Biochemist: The target is a DUF5004 domain-containing protein from Butyricimonas: MKYIYTLFLVIMAFWGCQDVKIGCLDVNNAEYMPDTMLVRKELGVIQDDWNIVRQDRMRLKVKAPWVTNQIQGVIGTAPIQYSLYDVTATDGGDAEVFKKELKVRGGGILEMPFLPESPNGRYTVSLKVEAEEYSAIIENVFTFVIRQR

The starting antibody Fv is: VH: DVQLQESGPSLVKPSQTLSLTCSVTGDFDDDEFWSWIRKFPGNRLEYMGYVNDKGHTHYNPSLKSRISITRDTSKNQYYLDLNSVTTEDTATYYCANDDFDYWGQGTLVTVSA VL: DIVLTQSPATLSVTPGNSVSLSCRASQSVYFFLHWYQQKSHESPRLLIKYIKKRDSGIPSRFRGRGRGTRFRLSINSVETEDFGMYFCQQLQGDPVTFGGGTKLEIK

Structural biologist: Every structure here is computed, and each effect reflects a prediction model's assessment of the interface, not a measurement.

Biochemist: Numbering sequentially along each chain, with H: for heavy, L: for light and no prefix for the target, what does H:F33L + H:D98T + H:D99G + L:Y30A do?

Structural biologist: It is expected to hurt badly. Originally, H:F33 rests on V53 and R57, H:D98 forms salt bridges with R57 and K61, H:D99 pairs with K61, and L:Y30 hydrogen-bonds to N69. The mutant cannot be placed reliably, so I can only infer that losing two acids and two rings removes too much. The starting design remains our baseline, the best so far.

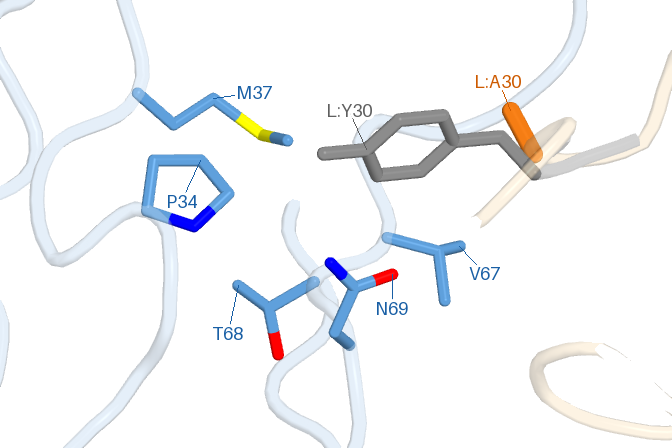
L:Y30A, overlaid on the baseline pose near V67, T68 and N69, with the old side chain gray, the new one orange and target residues blue. The close-ups each come from a single predicted structure, whose polar contacts are dashed; only those that persist from model to model count as bonds in the text.

Biochemist: What about H:D53F + L:Q92F?

Structural biologist: By the model, this mutant is far more likely to bind, and it becomes the baseline. In CDR-L3, L:Q92 makes backbone hydrogen bonds to R54 and Q55; phenylalanine keeps the latter and also lies against Q55. In CDR-H2, H:F53 just grazes R57, where the aspartate has no stable contact. Extra buried surface may explain the gain, but neither mutation can be credited alone.

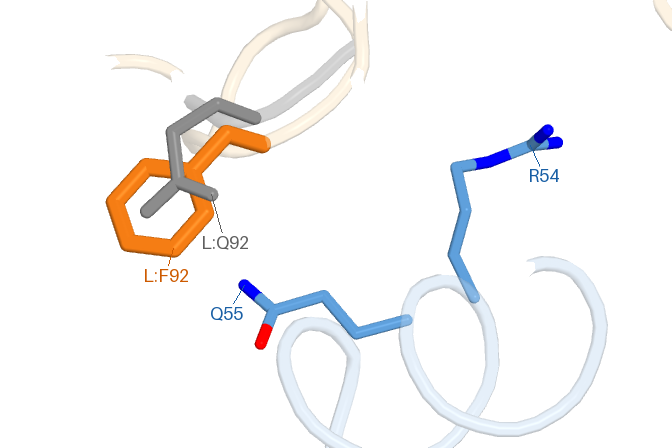
L:Q92F beside target residues R54 and Q55.

Biochemist: On that baseline, how does H:N52A + H:K54D + H:D98E + H:D99Y fare?

Structural biologist: It is expected to help, and all four carry forward. H:A52 and H:D54 meet W50, unlike their predecessors, and H:F33 and H:H56 join them, while H:F53 reaches I46. In CDR-H3, H:E98 keeps the salt bridge to R57 and lies along it. Both bridges to K61 go, but H:Y99 leans on that lysine. Plausibly, the exposed tryptophan benefits from enclosure, and a ring suits the lysine's hydrocarbon stem.

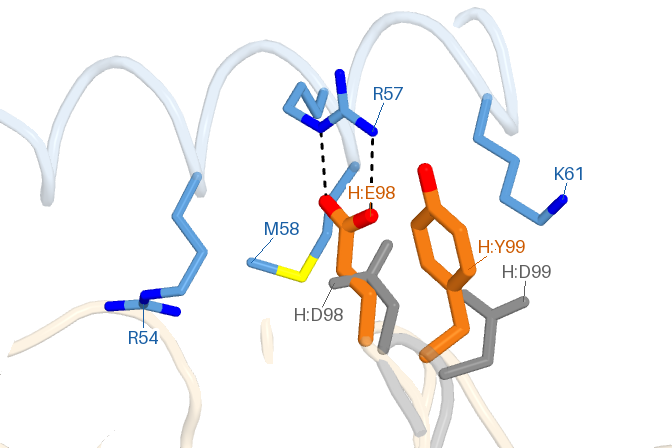
H:D98E and H:D99Y with target residues R54, R57, M58 and K61.

Biochemist: And H:F33A + H:F53M + H:Y99F?

Structural biologist: That one is less likely to bind, by the model. H:A33 loses the ring's contacts with W50 and R57, H:M53 leaves I46, and H:A52 and H:H56 come off W50. H:F99 actually touches more, adding R57 and M58 to K61, but this apparently cannot offset the loosening around the tryptophan.

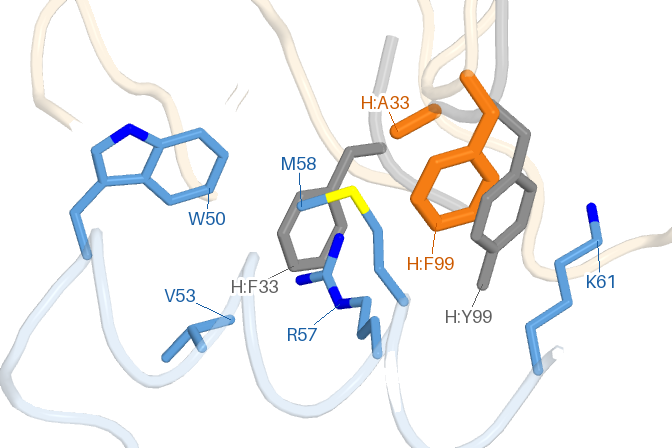
H:Y99F and H:F33A among target residues W50, V53, R57, M58 and K61.

Biochemist: What happens with H:F53I + L:F92M + L:G93T + L:D94N?

Structural biologist: The set is expected to hurt. H:I53 loses I46, and L:M92 keeps a backbone bond to Q55 without the ring's packing. L:T93 gives up glycine's backbone bond to R54 and only brushes N51. L:N94 gains hydrogen bonds to N51 and R54, yet H:F33 parts from R57 and H:Y50 from W50. The new polar contacts seem a poor trade for the aromatic ones.

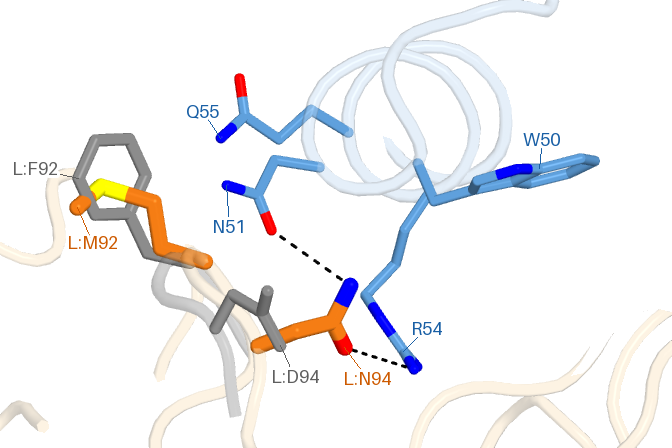
L:F92M and L:D94N near target residues W50, N51, R54 and Q55.

Biochemist: How about H:Y50N + L:S28G + L:F92V + L:G93D?

Structural biologist: Binding becomes much less likely, by the model. L:G28 lacks the hydroxyl that bonds to N69, and L:V92 holds Q55 only through its backbone. L:D93 exchanges a backbone bond to R54 for a hydrogen bond to N51. H:N50 still touches W50, but H:A52 and H:H56 no longer do. The interface probably thins in several places at once.

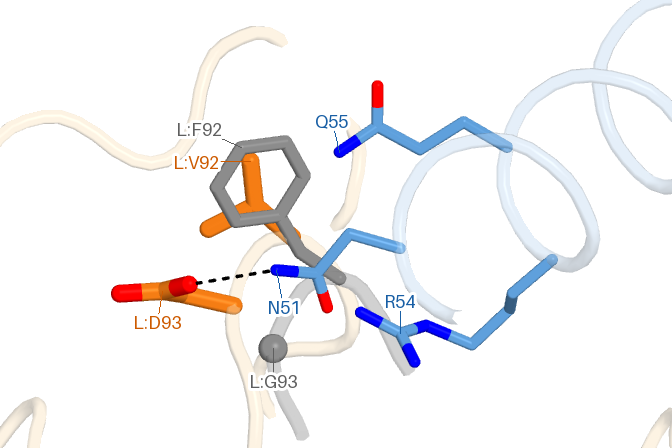
L:F92V and L:G93D with target residues N51, R54 and Q55.

Biochemist: Each chain has a tyrosine at position 50. What does H:Y50H + L:Y50F give?

Structural biologist: It is expected to hurt, though the contacts don't really explain why. H:H50 still sits on W50, and L:F50, in CDR-L2, still covers M58 and V62. Elsewhere, some packing is gained and a backbone bond from L:F92 to N51 is lost. The baseline keeps both tyrosines.

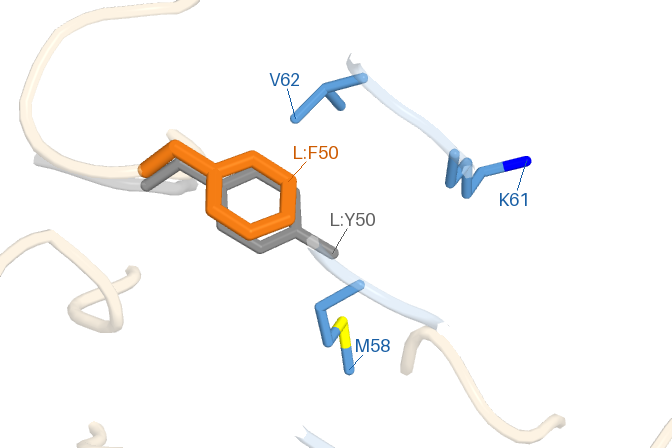
L:Y50F beside target residues M58, K61 and V62.

Biochemist: And H:A52L + L:F92W?

Structural biologist: By the model, that pair is less likely to bind. L:W92 reproduces the phenylalanine's backbone bonds to N51 and Q55 and its packing against Q55, while H:L52 loses alanine's contact with W50. Leucine may be too bulky there, although a cost from the larger L:W92 cannot be excluded.

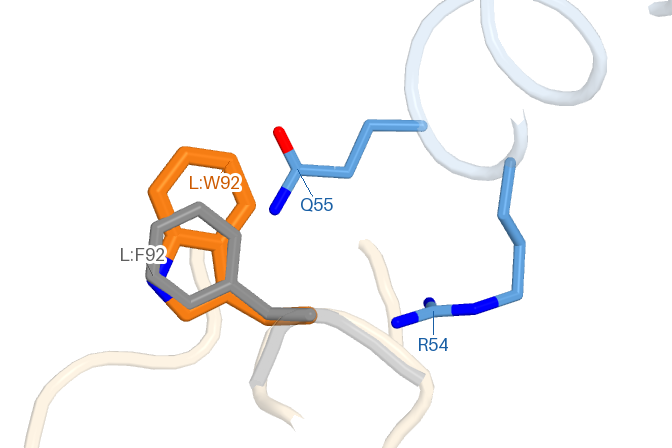
L:F92W next to target residues R54 and Q55.

Biochemist: What is the effect of H:Y99G + L:Y30N?

Structural biologist: It is expected to hurt a great deal. H:G99 has no side chain to lay against K61. In CDR-L1, L:Y30 both packs against N69 and hydrogen-bonds to it, whereas the shorter asparagine turns to V67 and its backbone. That contact apparently cannot replace two rings at separate parts of the site.

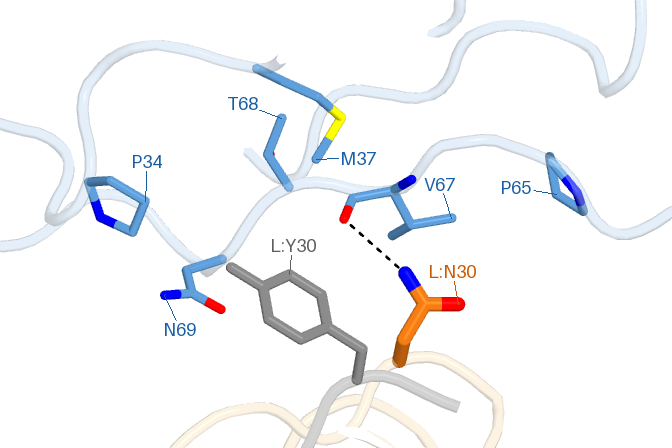
L:Y30N among target residues including P65, V67, T68 and N69.

Biochemist: Suppose we take H:D30E + H:H58Y + H:Y99A + L:F92Q.

Structural biologist: The model makes that mutant far less likely to bind. H:A99 scarcely reaches K61, and L:Q92 retains the backbone bonds but not the packing on Q55. H:E30 stays out of contact like the aspartate, and H:Y58 loses a marginal touch on W50. L:D94 gains a salt bridge to R54, but L:Y30 and L:G93 lose hydrogen bonds. The missing rings at H:99 and L:92 are my suspects.

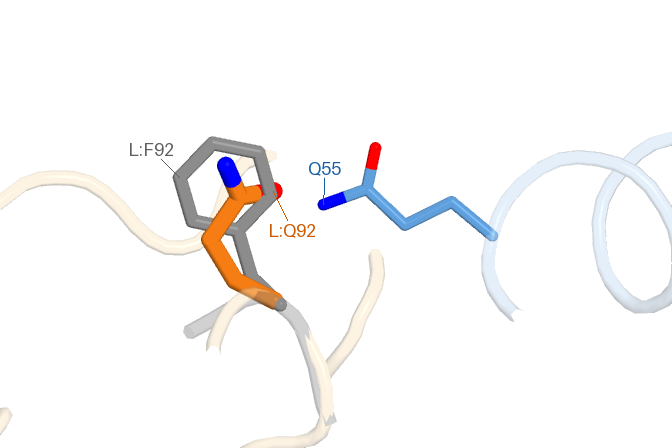
L:F92Q beside target residue Q55.

Biochemist: What of H:D54G + H:H56F + L:S28D + L:F31I?

Structural biologist: Those are expected to hurt severely. In the baseline, H:D54 and H:H56 flank W50, L:S28 bonds to N69, and L:F31 lies on R59 and A64. The mutant has no trustworthy predicted arrangement, so its contacts are unknown. Disturbing both ends of the site together may be the trouble.

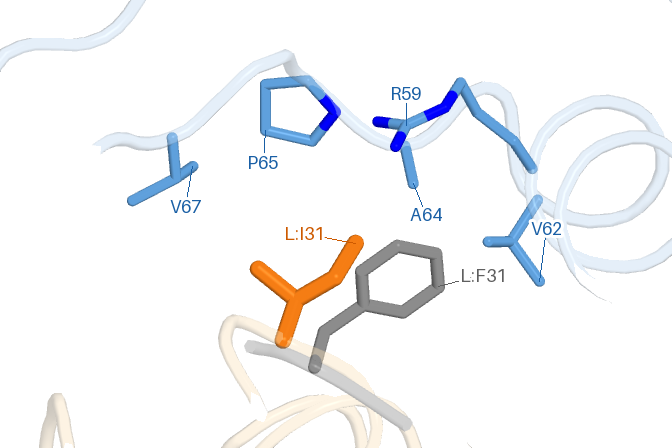
L:F31I with target residues R59, V62, A64, P65 and V67.

Biochemist: How does H:Y50E + L:F32H come out?

Structural biologist: Much less likely to bind, by the model. H:E50 looks attractive locally, staying on W50 while adding a hydrogen bond to it and a salt bridge to R54. However, L:H32 loses the phenylalanine's hold on Q55 and M58, H:A52 and H:H56 leave W50, and H:F53 leaves I46. Histidine may be too polar beside the methionine, and a new salt bridge does not guarantee a net gain.

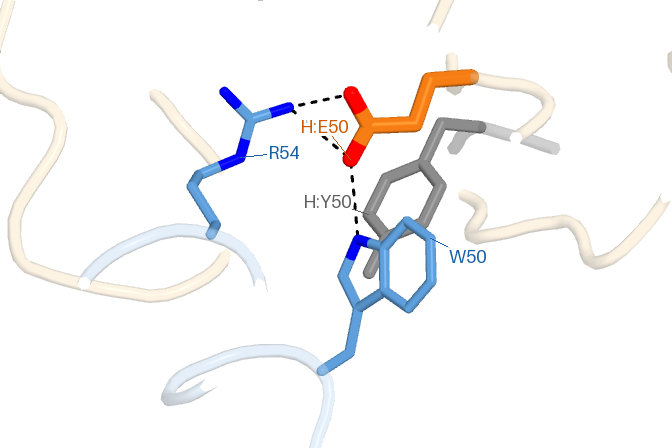
H:Y50E near target residues W50 and R54.

Biochemist: And H:Y99K + L:F31Y + L:F92Y?

Structural biologist: This combination is expected to hurt greatly, and it yields no dependable pose. A lysine replacing the ring on K61 could be repelled by that basic patch. The tyrosines add hydroxyls to rings that lie against R59, A64 and Q55, where they might lack room or partners. Both explanations are conjecture.

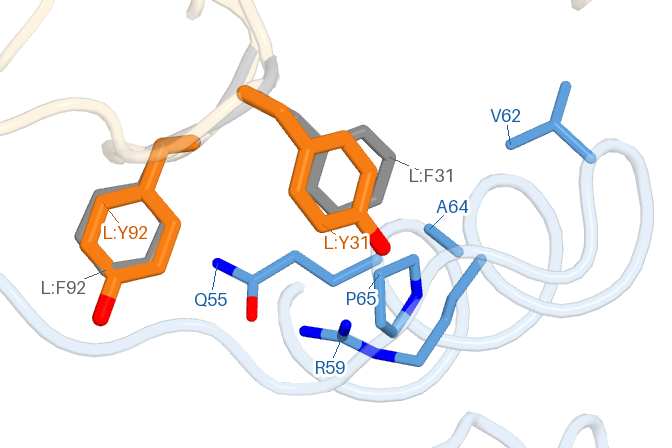
L:F31Y and L:F92Y, overlaid on the baseline pose near target residues Q55, R59 and A64.

Biochemist: What does H:F53I + L:F32M do?

Structural biologist: It is expected to make little difference, so the baseline stands. L:M32 preserves the packing on Q55 and M58, which suggests, given the histidine mutant, that nonpolar bulk matters more here than a ring. H:I53 again loses I46. That contact may be dispensable, or offset by new ones such as a salt bridge from H:D30 to K61.

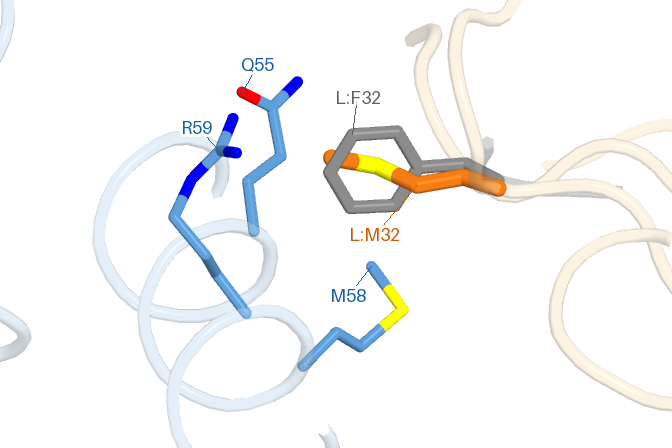
L:F32M beside target residues Q55, M58 and R59.

Biochemist: What about H:F33W + H:H56F + H:E98Q + L:L91D?

Structural biologist: By the model, binding is far less likely, and the mutant's placement is too uncertain to read. H:E98Q removes the charge that pairs with R57, while L:L91D puts a charge where leucine meets the nonpolar M58. The other two alter rings bordering W50. Any of these could contribute.

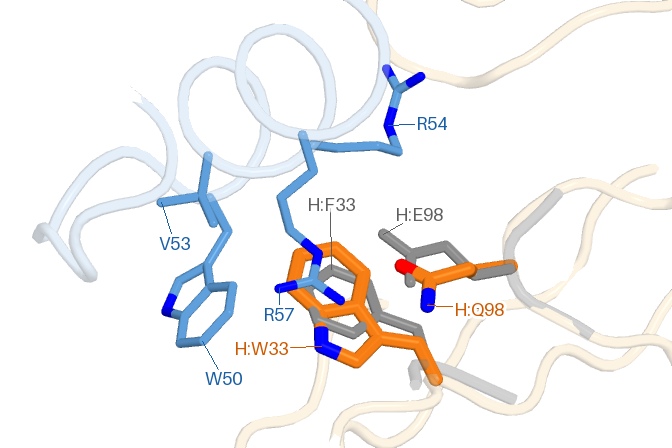
H:F33W and H:E98Q, overlaid on the baseline pose with target residues W50, V53, R54 and R57.

Biochemist: And L:L33F + L:K53I + L:G93L?

Structural biologist: That mutant is expected to help, and it becomes the baseline. L:L93 trades glycine's backbone bond to R54 for packing against N51, and the backbone bond to N51 passes from L:F92 to L:D94. L:I53 now skims V62, position L:33 has no stable target contact either way, and H:F53 leaves I46. Better coverage of N51 is a plausible reason, but the three mutations are not separated.

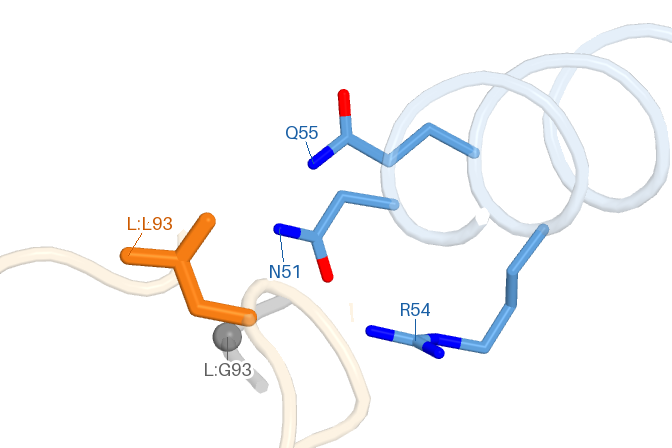
L:G93L with target residues N51, R54 and Q55.

Biochemist: Which design is best overall?

Structural biologist: That last one, which is far more likely to bind than the start, by the model, and has a confidently predicted interface. It carries H:N52A + H:D53F + H:K54D + H:D98E + H:D99Y + L:L33F + L:K53I + L:Q92F + L:G93L.

Its sequence is: VH: DVQLQESGPSLVKPSQTLSLTCSVTGDFDDDEFWSWIRKFPGNRLEYMGYVAFDGHTHYNPSLKSRISITRDTSKNQYYLDLNSVTTEDTATYYCANEYFDYWGQGTLVTVSA VL: DIVLTQSPATLSVTPGNSVSLSCRASQSVYFFFHWYQQKSHESPRLLIKYIKIRDSGIPSRFRGRGRGTRFRLSINSVETEDFGMYFCQQLFLDPVTFGGGTKLEIK

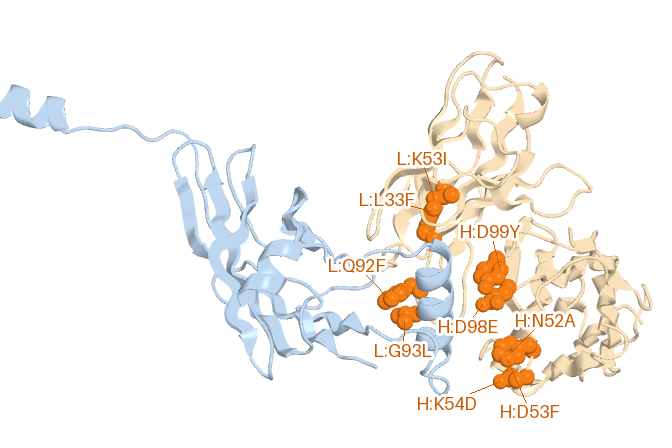
The whole final complex, with the target pale blue, the binder pale orange and side chains that differ from the start as orange spheres.

Biochemist: So what does this target want from a binder?

Structural biologist: The predictions favor aromatic and nonpolar cover along the helical stretch from W50 to V62, despite its many positive charges. On the heavy chain, that means H:F33 and H:Y50 around W50, a small residue at H:52, an acid at H:98 for R57, and tyrosine at H:99 against K61. On the light chain, they favor phenylalanine at L:92 on Q55, leucine at L:93 on N51, and L:L91, L:Y50 and a nonpolar L:32 around M58. CDR-L3's backbone bonds to N51, R54 and Q55, L:F31 covers R59 and A64, and L:S28 and L:Y30 hydrogen-bond to N69.

Because the mutations come in groups, these individual preferences are inferences. The predictions argue against replacing the contacting rings with small side chains, putting polar groups in place of the nonpolar ones on M58, bringing positive charge toward K61, or gaining a hydrogen bond or salt bridge at the cost of packing along that helical stretch.